# A nanobody at a mixed polar and nonpolar site on MreB

A surface that sets hydrocarbon side chains among charged ones poses a double problem: a binder must cover the nonpolar groups without stripping water from charges it cannot pair. This site, on the rod shape-determining protein MreB from Gammaproteobacteria, was such a surface, formed by helices and an adjoining loop. The binder was a nanobody of 113 residues.

Target sequence: MIKKLFTEKLYVKITRNRFEIMKVSGDLAVEVVSPAEPFSTSRLLIGEFRLAERHLSDGIKKVLPKQFLKKSPEILMHPLEMIEGGLSEVEEKILREIALGTGAHKVEIWLGKELTPQEAAEKLENA

Starting nanobody sequence: DVQLQASGGGSVQAGGSLRLSCVASQNISRFVLLGWYRQVPGSQRERVALIYLAQPYYAGSVEGRFTISRDNAKNSIYLQMNNLKPEDSAVYYCRALNDNDYWGQGTQVTVSS

A model of the two together, with the target as the first chain:
Amino acid sequence: MIKKLFTEKLYVKITRNRFEIMKVSGDLAVEVVSPAEPFSTSRLLIGEFRLAERHLSDGIKKVLPKQFLKKSPEILMHPLEMIEGGLSEVEEKILREIALGTGAHKVEIWLGKELTPQEAAEKLENA
Amino acid sequence: DVQLQASGGGSVQAGGSLRLSCVASQNISRFVLLGWYRQVPGSQRERVALIYLAQPYYAGSVEGRFTISRDNAKNSIYLQMNNLKPEDSAVYYCRALNDNDYWGQGTQVTVSS
Repeated sequence: MIKKLFTEKLYVKITRNRFEIMKVSGDLAVEVVSPAEPFSTSRLLIGEFRLAERHLSDGIKKVLPKQFLKKSPEILMHPLEMIEGGLSEVEEKILREIALGTGAHKVEIWLGKELTPQEAAEKLENA
Repeated sequence: DVQLQASGGGSVQAGGSLRLSCVASQNISRFVLLGWYRQVPGSQRERVALIYLAQPYYAGSVEGRFTISRDNAKNSIYLQMNNLKPEDSAVYYCRALNDNDYWGQGTQVTVSS
């Protein structure tokens, strides 16, 4: 109960070379990351694993209060590009690995329509 | 179906070295991600090192001390562990990932001070 009440929830939308990172627990906050050295290619959302993980991690730190950086967040990853015909299992697992590498203890992948903050929080709670 | 057999663990004093090996039952060139993870009882399994699209990546706690490598001819993945510390003690698991996610059975590393 108490652990769940203090767990931060993040909704991360991913397009080519871009993370939109939204805190959907408590007060809302958003950070957009689109680095000059791209982590995507024309065919892969994650072409440079280290760059993707580093930039996602740095962006997460900007939306979370400093005192909560010691708690592992929950992350909903929502790729919005390069998903025609669905996401392959290997692509899904790479996105999951990237999110886990930022320190998250729970990661879910969403492929449907863009979600409101409340809907994203609910997806994480029901997973 | 792929099987991974991990070996090379053991007991060593702090400052020592060990080399872990993981032999796959199929050609490892077909995997997108090859890696080593470790777990202490009561904790989540954590990433130690991985190779993704031919590039190695390391956890900060092991960078400069550990080296991941592969030998496609031997269907093997290695973890060279130098300057071992007591906090490196764990069960180490190899991983191979494509459309399926394969894990070795684990090999115990124990580092005594």

Residues are numbered sequentially along each chain, not by an antibody convention. Every structure and outcome here was a computational prediction, and none was a laboratory measurement.

The target presented nonpolar Leu44, Ile46, Phe49, Val90 and Ile94 alongside charged Arg50, Glu53, Lys93 and Glu97. In the starting model, the nanobody's CDR2 loop gathered around target Phe49, while CDR1 and CDR3 met the helix bearing Val90 and Lys93. From the binder's framework, Tyr37 hydrogen-bonded to target Glu97, and Arg47 formed salt bridges with target Glu53 and Glu97. Each design was made from, and compared with, the best one so far, called the incumbent.

## The CDR3 edge and the CDR2 core

The first design combined Leu97Asp and Asn98Met in CDR3, and the predicted consequence was greatly weakened binding. Binder Leu97 had packed against target Lys93, while Asn98 only grazed target Val90. Aspartate might seem a natural partner for lysine, but it offers little to the hydrocarbon stem of that side chain. No reliable pose emerged, and the two effects could not be separated.

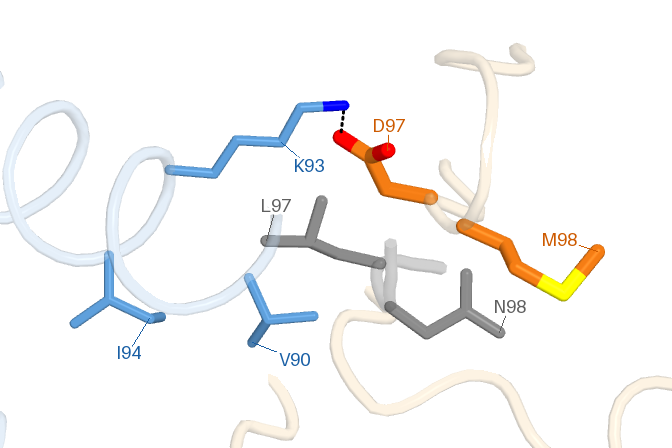
Leu97Asp and Asn98Met near target Val90, Lys93 and Ile94, with old side chains gray, new ones orange and target residues blue. Only one of the repeated predictions is pictured each time, with dashes for its possible hydrogen bonds; the text follows the consensus of the predictions, so the two can differ.

Tyr52Leu with Leu53Ile was flagged as probably far looser than the incumbent. Binder Tyr52 had lain against target Ile46, Phe49 and Ile94 and hydrogen-bonded to the Ile46 backbone; its neighbor Leu53 had rested on target Gly47. Leucine kept the hydrophobicity of position 52 without the ring or hydroxyl, a possible reason why the complex could no longer be modelled with confidence.

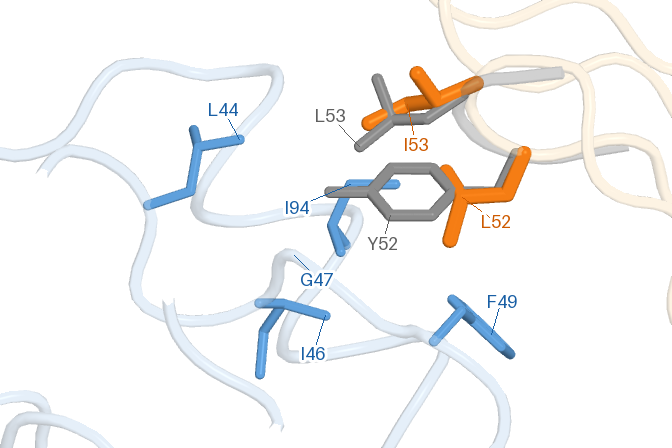
Tyr52Leu and Leu53Ile beside target Leu44, Ile46, Gly47, Phe49 and Ile94.

Following Asp101Ser, the complex showed severely impaired binding in the prediction. Binder Asp101 had packed against target Lys93, and the mutant had no dependable pose. Serine is shorter and neutral, so this lone change suggested that a negative charge beside the lysine was valuable.

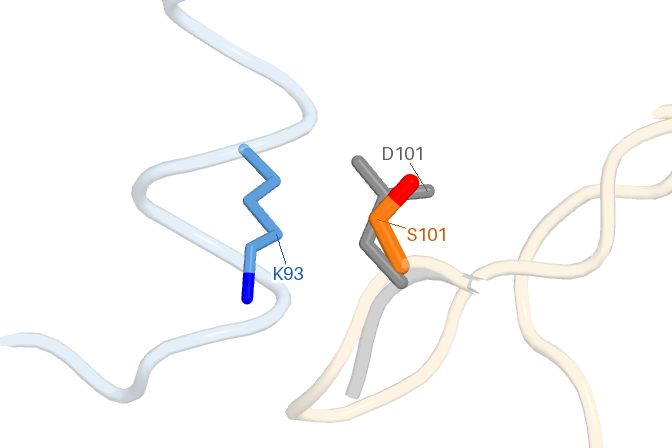
Asp101Ser next to target Lys93.

Tyr52Val brought a large loss of predicted affinity. Its placement on the target became uncertain, and here the tyrosine was the only residue changed. Valine presumably could neither span target Ile46, Phe49 and Ile94 nor replace the hydrogen bond to the backbone.

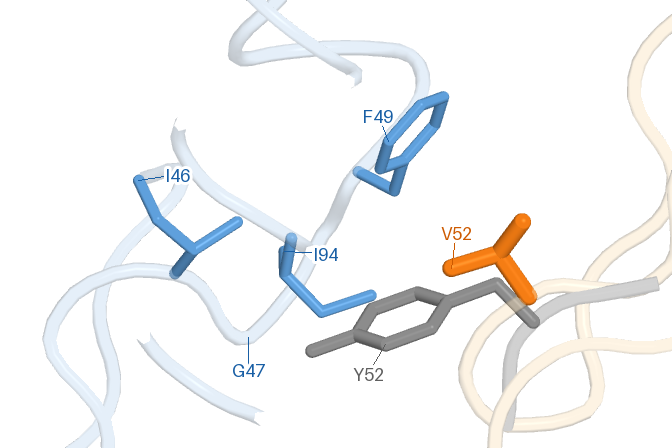
Tyr52Val among target Ile46, Gly47, Phe49 and Ile94.

The design pairing Tyr52Met with Asn98Pro was judged likely to be much looser. Methionine is long and flexible, but lacks the flat face and hydroxyl that tyrosine had offered target Ile46. Proline, replacing a marginal contact with target Val90, may also have strained CDR3. With no settled pose, either explanation remained open.

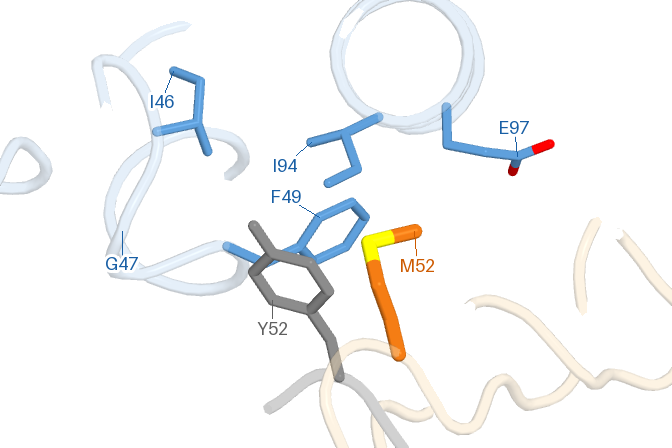
Tyr52Met with target Ile46, Gly47, Phe49, Ile94 and Glu97.

After Val32Ile and Asp101Thr, modelled binding was badly impaired. Binder Val32 had packed on target Val90, and isoleucine added bulk there, while threonine removed the charge beside target Lys93. No convincing pose was found. The earlier serine result made the lost aspartate a plausible cause, leaving the isoleucine's effect unknown.

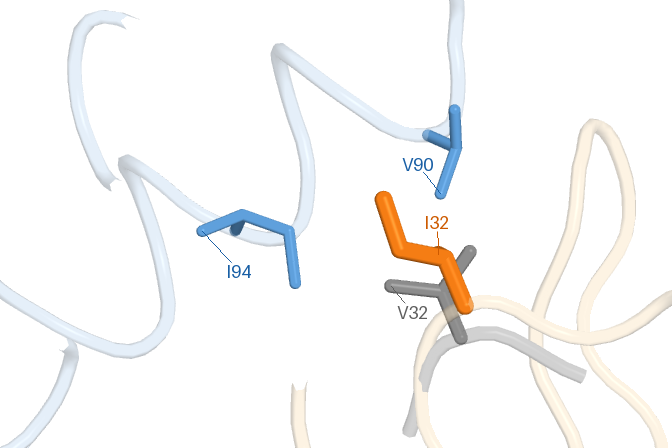
Val32Ile facing target Val90 and Ile94.

## The CDR2 flank and the charged helix

The predicted consequence of Tyr52Met with Tyr57Phe was much weaker binding. Binder Tyr57 had packed on target Phe49 and Arg50, and phenylalanine retained its ring. The design nevertheless lacked a credible pose. Because it also gave up Tyr52 and its hold on the target's Ile46 backbone, it said little about position 57.

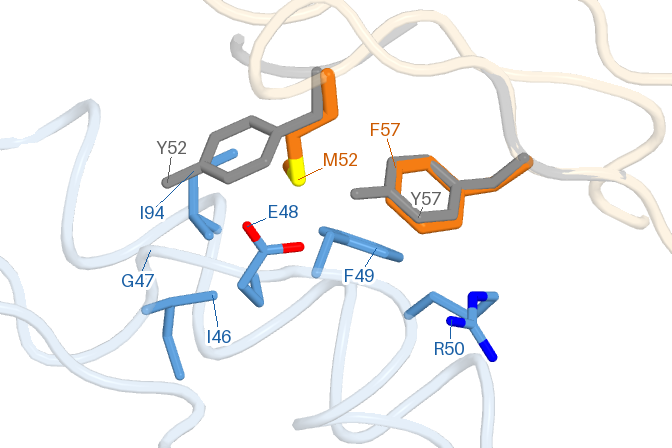
Tyr52Met and Tyr57Phe around target Ile46, Phe49, Arg50 and Ile94.

Tyr57Leu was flagged as probably tighter than the incumbent, and replaced it. Leucine kept the contact with target Phe49 but not that with Arg50. Elsewhere in CDR2, binder Gln55 gained a hydrogen bond to the backbone of target Gly47, as binder Leu53 lost its packing on that glycine. The smaller side chain may have let the loop settle differently against the target.

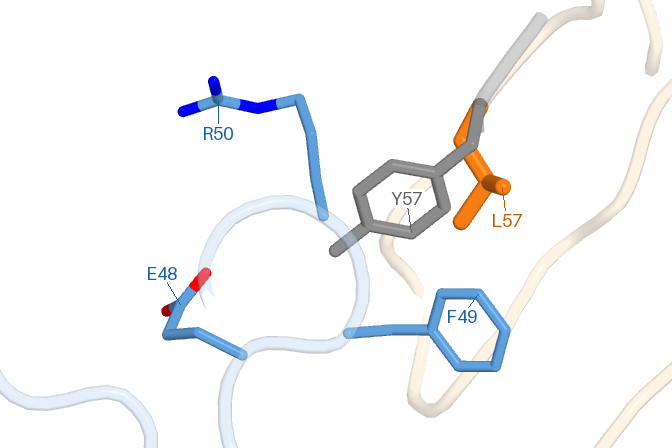
Tyr57Leu near target Glu48, Phe49 and Arg50.

Following Arg95His and Leu97Lys, predicted binding fell steeply. Binder Arg95 had formed a salt bridge with target Glu97, which the shorter, mostly neutral histidine was unlikely to reproduce. Binder Leu97, by now packed on target Val90 and Lys93, became a positive charge beside another. Either change could have accounted for the absence of a trustworthy pose.

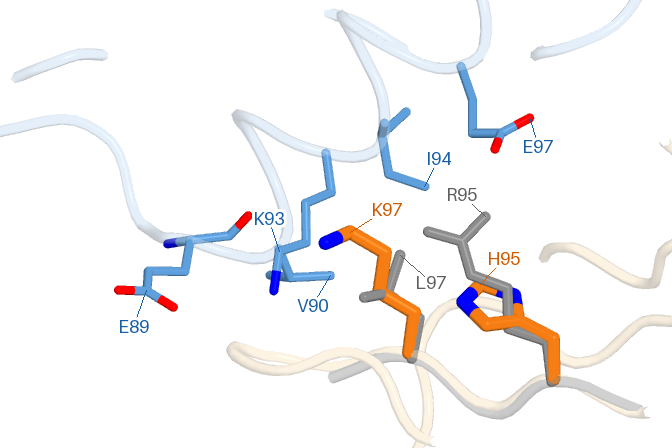
Arg95His and Leu97Lys along target Glu89, Val90, Lys93, Ile94 and Glu97.

Tyr52Val with Asp101Gln greatly weakened the computed interaction. No pose could be assigned with confidence. The design removed both the ring against target Ile46, Phe49 and Ile94 and the acid beside target Lys93. Since the valine had been damaging alone, the glutamine could not be judged separately.

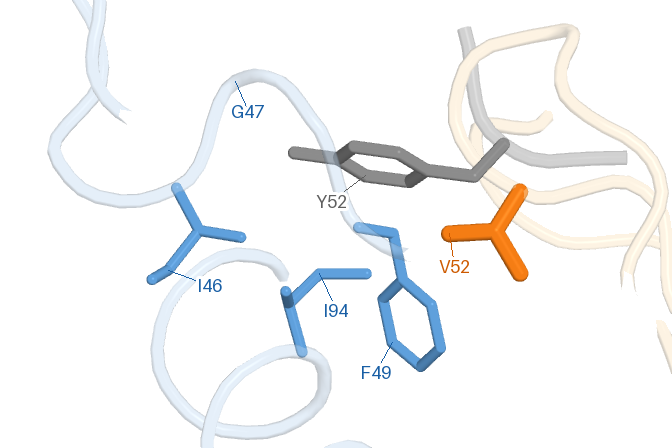
Tyr52Val opposite target Ile46, Gly47, Phe49 and Ile94.

Ala54Glu with Pro56Ile was expected to bind more tightly, and this design became the incumbent. Neither original residue had made a steady target contact; Glu54 still made none, and Ile56 only brushed target Arg50. Their neighbors changed more: binder Gln55 added a hydrogen bond to the backbone of target Phe49, and binder Leu57 now packed on target Arg50. Removing proline's backbone constraint may have helped, although neither mutation was tested alone.

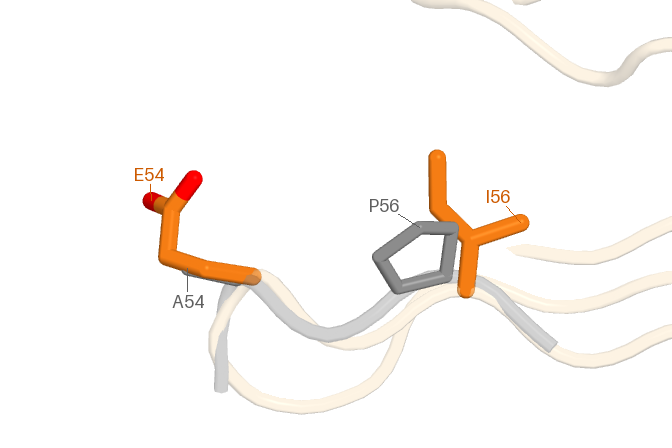
Ala54Glu and Pro56Ile, with no target residue near enough to be drawn.

## The surroundings of target Phe49

With Leu33Met and Tyr52Trp, the modelled complex showed heavily impaired binding. Both original residues had packed on target Ile94. Tryptophan is aromatic and can donate a hydrogen bond, but its bulk and geometry differ from tyrosine's. The uncertain pose left it unclear whether that mismatch or the methionine was responsible.

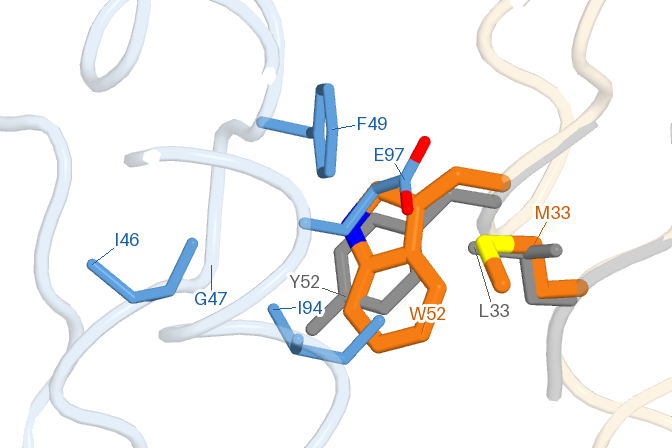
Leu33Met and Tyr52Trp near target Ile46, Phe49, Ile94 and Glu97.

The consequence of the reversion Leu57Tyr was weaker predicted binding. Tyrosine packed on target Phe49 and Arg50, as leucine had, and even added a hydrogen bond to target Glu53. The contacts therefore did not explain the decline. One possibility was that the new bond failed to repay the cost of displacing water and accommodating the ring.

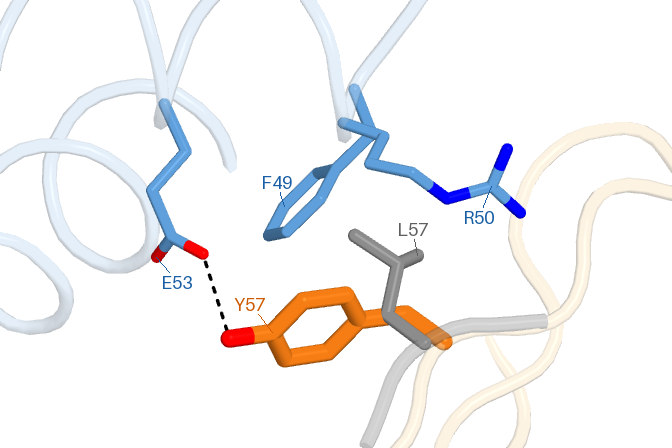
Leu57Tyr beside target Phe49, Arg50 and Glu53.

Leu50Lys was flagged as probably far looser than the incumbent. Binder Leu50 had packed on target Phe49, and the mutant yielded no reliable pose. Although target Glu97 lay nearby, the result suggested that this position needed nonpolar cover for the ring and could not easily house a charge.

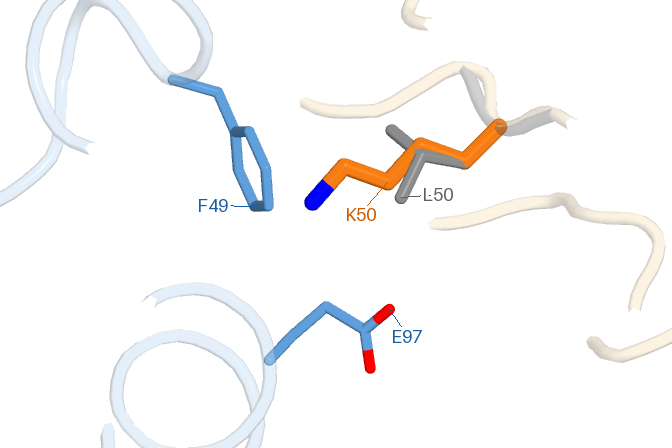
Leu50Lys with target Phe49 and Glu97.

Following Ile28Thr and Leu57Tyr, predicted binding was impaired. Binder position 28, in CDR1, made no lasting target contact with either side chain. Tyr57 again packed on target Phe49 and Arg50 and hydrogen-bonded to target Glu53. The outcome matched that of the reversion alone, with no clear role for the threonine.

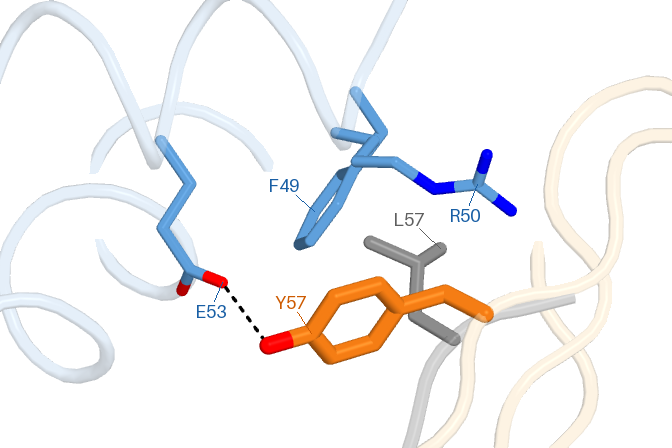
Leu57Tyr against target Phe49, Arg50 and Glu53.

Leu50Asn with Tyr52Ser caused a large drop in expected affinity. Both original binder residues had pressed on target Phe49, and both replacements were small and polar. Serine retained a hydroxyl but probably lacked the reach to meet the target's Ile46 backbone. No well-defined pose was obtained, consistent with a loss of hydrophobic cover.

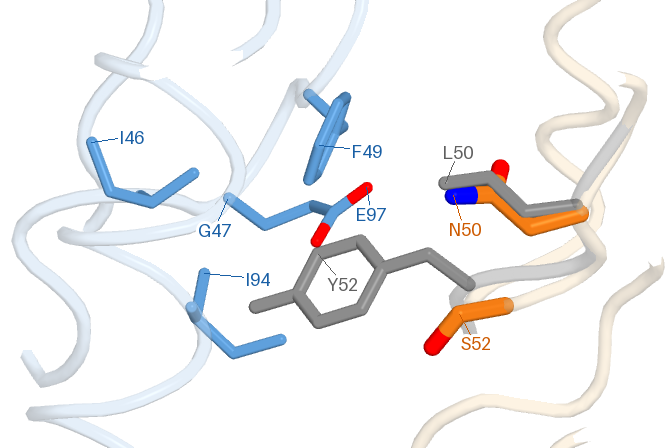
Leu50Asn and Tyr52Ser around target Ile46, Phe49, Ile94 and Glu97.

## CDR2 against the target's loop

Leu53Phe with Leu57Val was rated as probably tighter, and took over as the incumbent. Binder Leu53 had scarcely reached target Leu44, whereas the larger phenylalanine packed against it. Val57 kept the contact with target Phe49 and relinquished that with Arg50. The added nonpolar packing was a plausible source of the gain, but the credit belonged to the pair.

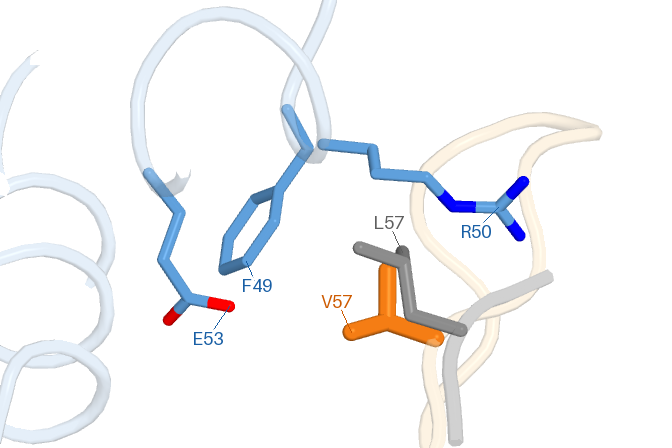
Leu57Val near target Phe49, Arg50 and Glu53.

Following Phe53Asn and Gln55Asn, the complex showed greatly impaired binding in the model. Binder Asn53 made only glancing contact with target Leu44. Binder Asn55 packed on target Glu48 and Phe49 and kept the hydrogen bond to the Phe49 backbone, but lost the one to Gly47. The shorter amide apparently could not bridge both, and this loss, the missing ring, or the two together may have caused the decline.

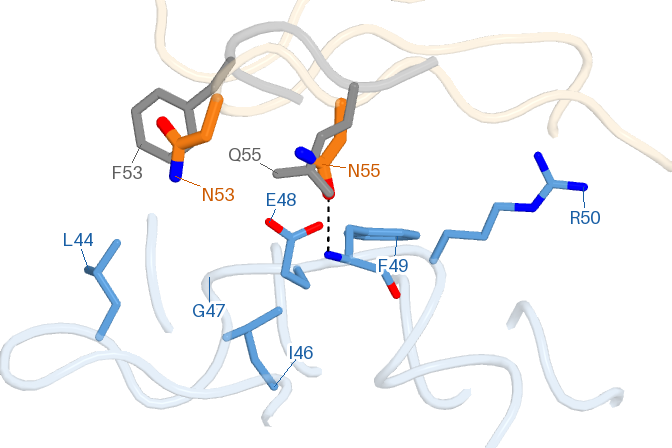
Phe53Asn and Gln55Asn along target Leu44, Gly47, Glu48 and Phe49.

## What the site asked of a binder

The best design overall carried Leu53Phe, Ala54Glu, Pro56Ile and Tyr57Val, all in CDR2. Its interface was modelled with confidence, and its predicted binding was far better than that of the starting nanobody.

Final nanobody sequence: DVQLQASGGGSVQAGGSLRLSCVASQNISRFVLLGWYRQVPGSQRERVALIYFEQIVYAGSVEGRFTISRDNAKNSIYLQMNNLKPEDSAVYYCRALNDNDYWGQGTQVTVSS

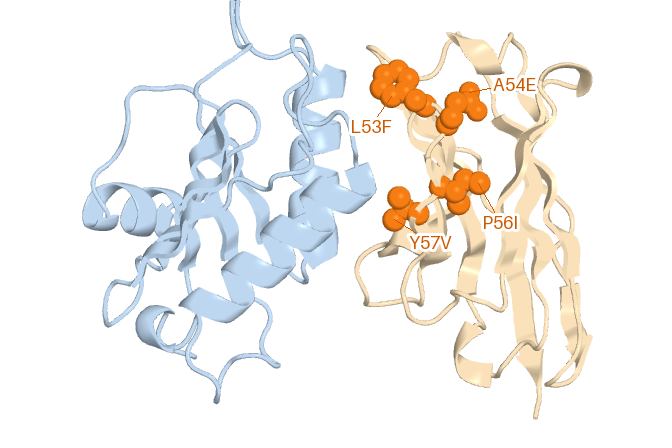
The whole final complex, with the target pale blue, the binder pale orange and the side chains that differ from the start as orange spheres.

The predictions favored a hydrophobic center, with binder Tyr52 spanning target Ile46, Phe49 and Ile94, binder Leu50 against target Phe49, and binder Val32 and Leu33 on target Val90 and Ile94. Every design lacking Tyr52 fared much worse, although only valine was tested alone. At the flank, the favored designs had a compact aliphatic residue at binder position 57 and a large nonpolar one at 53, facing target Leu44. Binder Gln55 reached the backbone of target Gly47 and Phe49, and in the final model the backbone of binder Ile56 hydrogen-bonded to target Arg50.

Around this center, the favored models paired the target's charges. Binder Arg47 met target Glu53 and Glu97, with binder Arg95 and Tyr37 also engaging that Glu97; Arg47 and Tyr37 were never varied. Binder Asp101 formed a salt bridge with target Lys93 in the final model, while binder Leu97 packed on that lysine and target Val90.

The predictions argued against shrinking Tyr52, neutralizing Asp101, placing lysine at binder position 50 or restoring tyrosine at 57. Less directly, since the mutations came in pairs, they disfavored charging Leu97, replacing Arg95, shortening Gln55 or making Phe53 small and polar.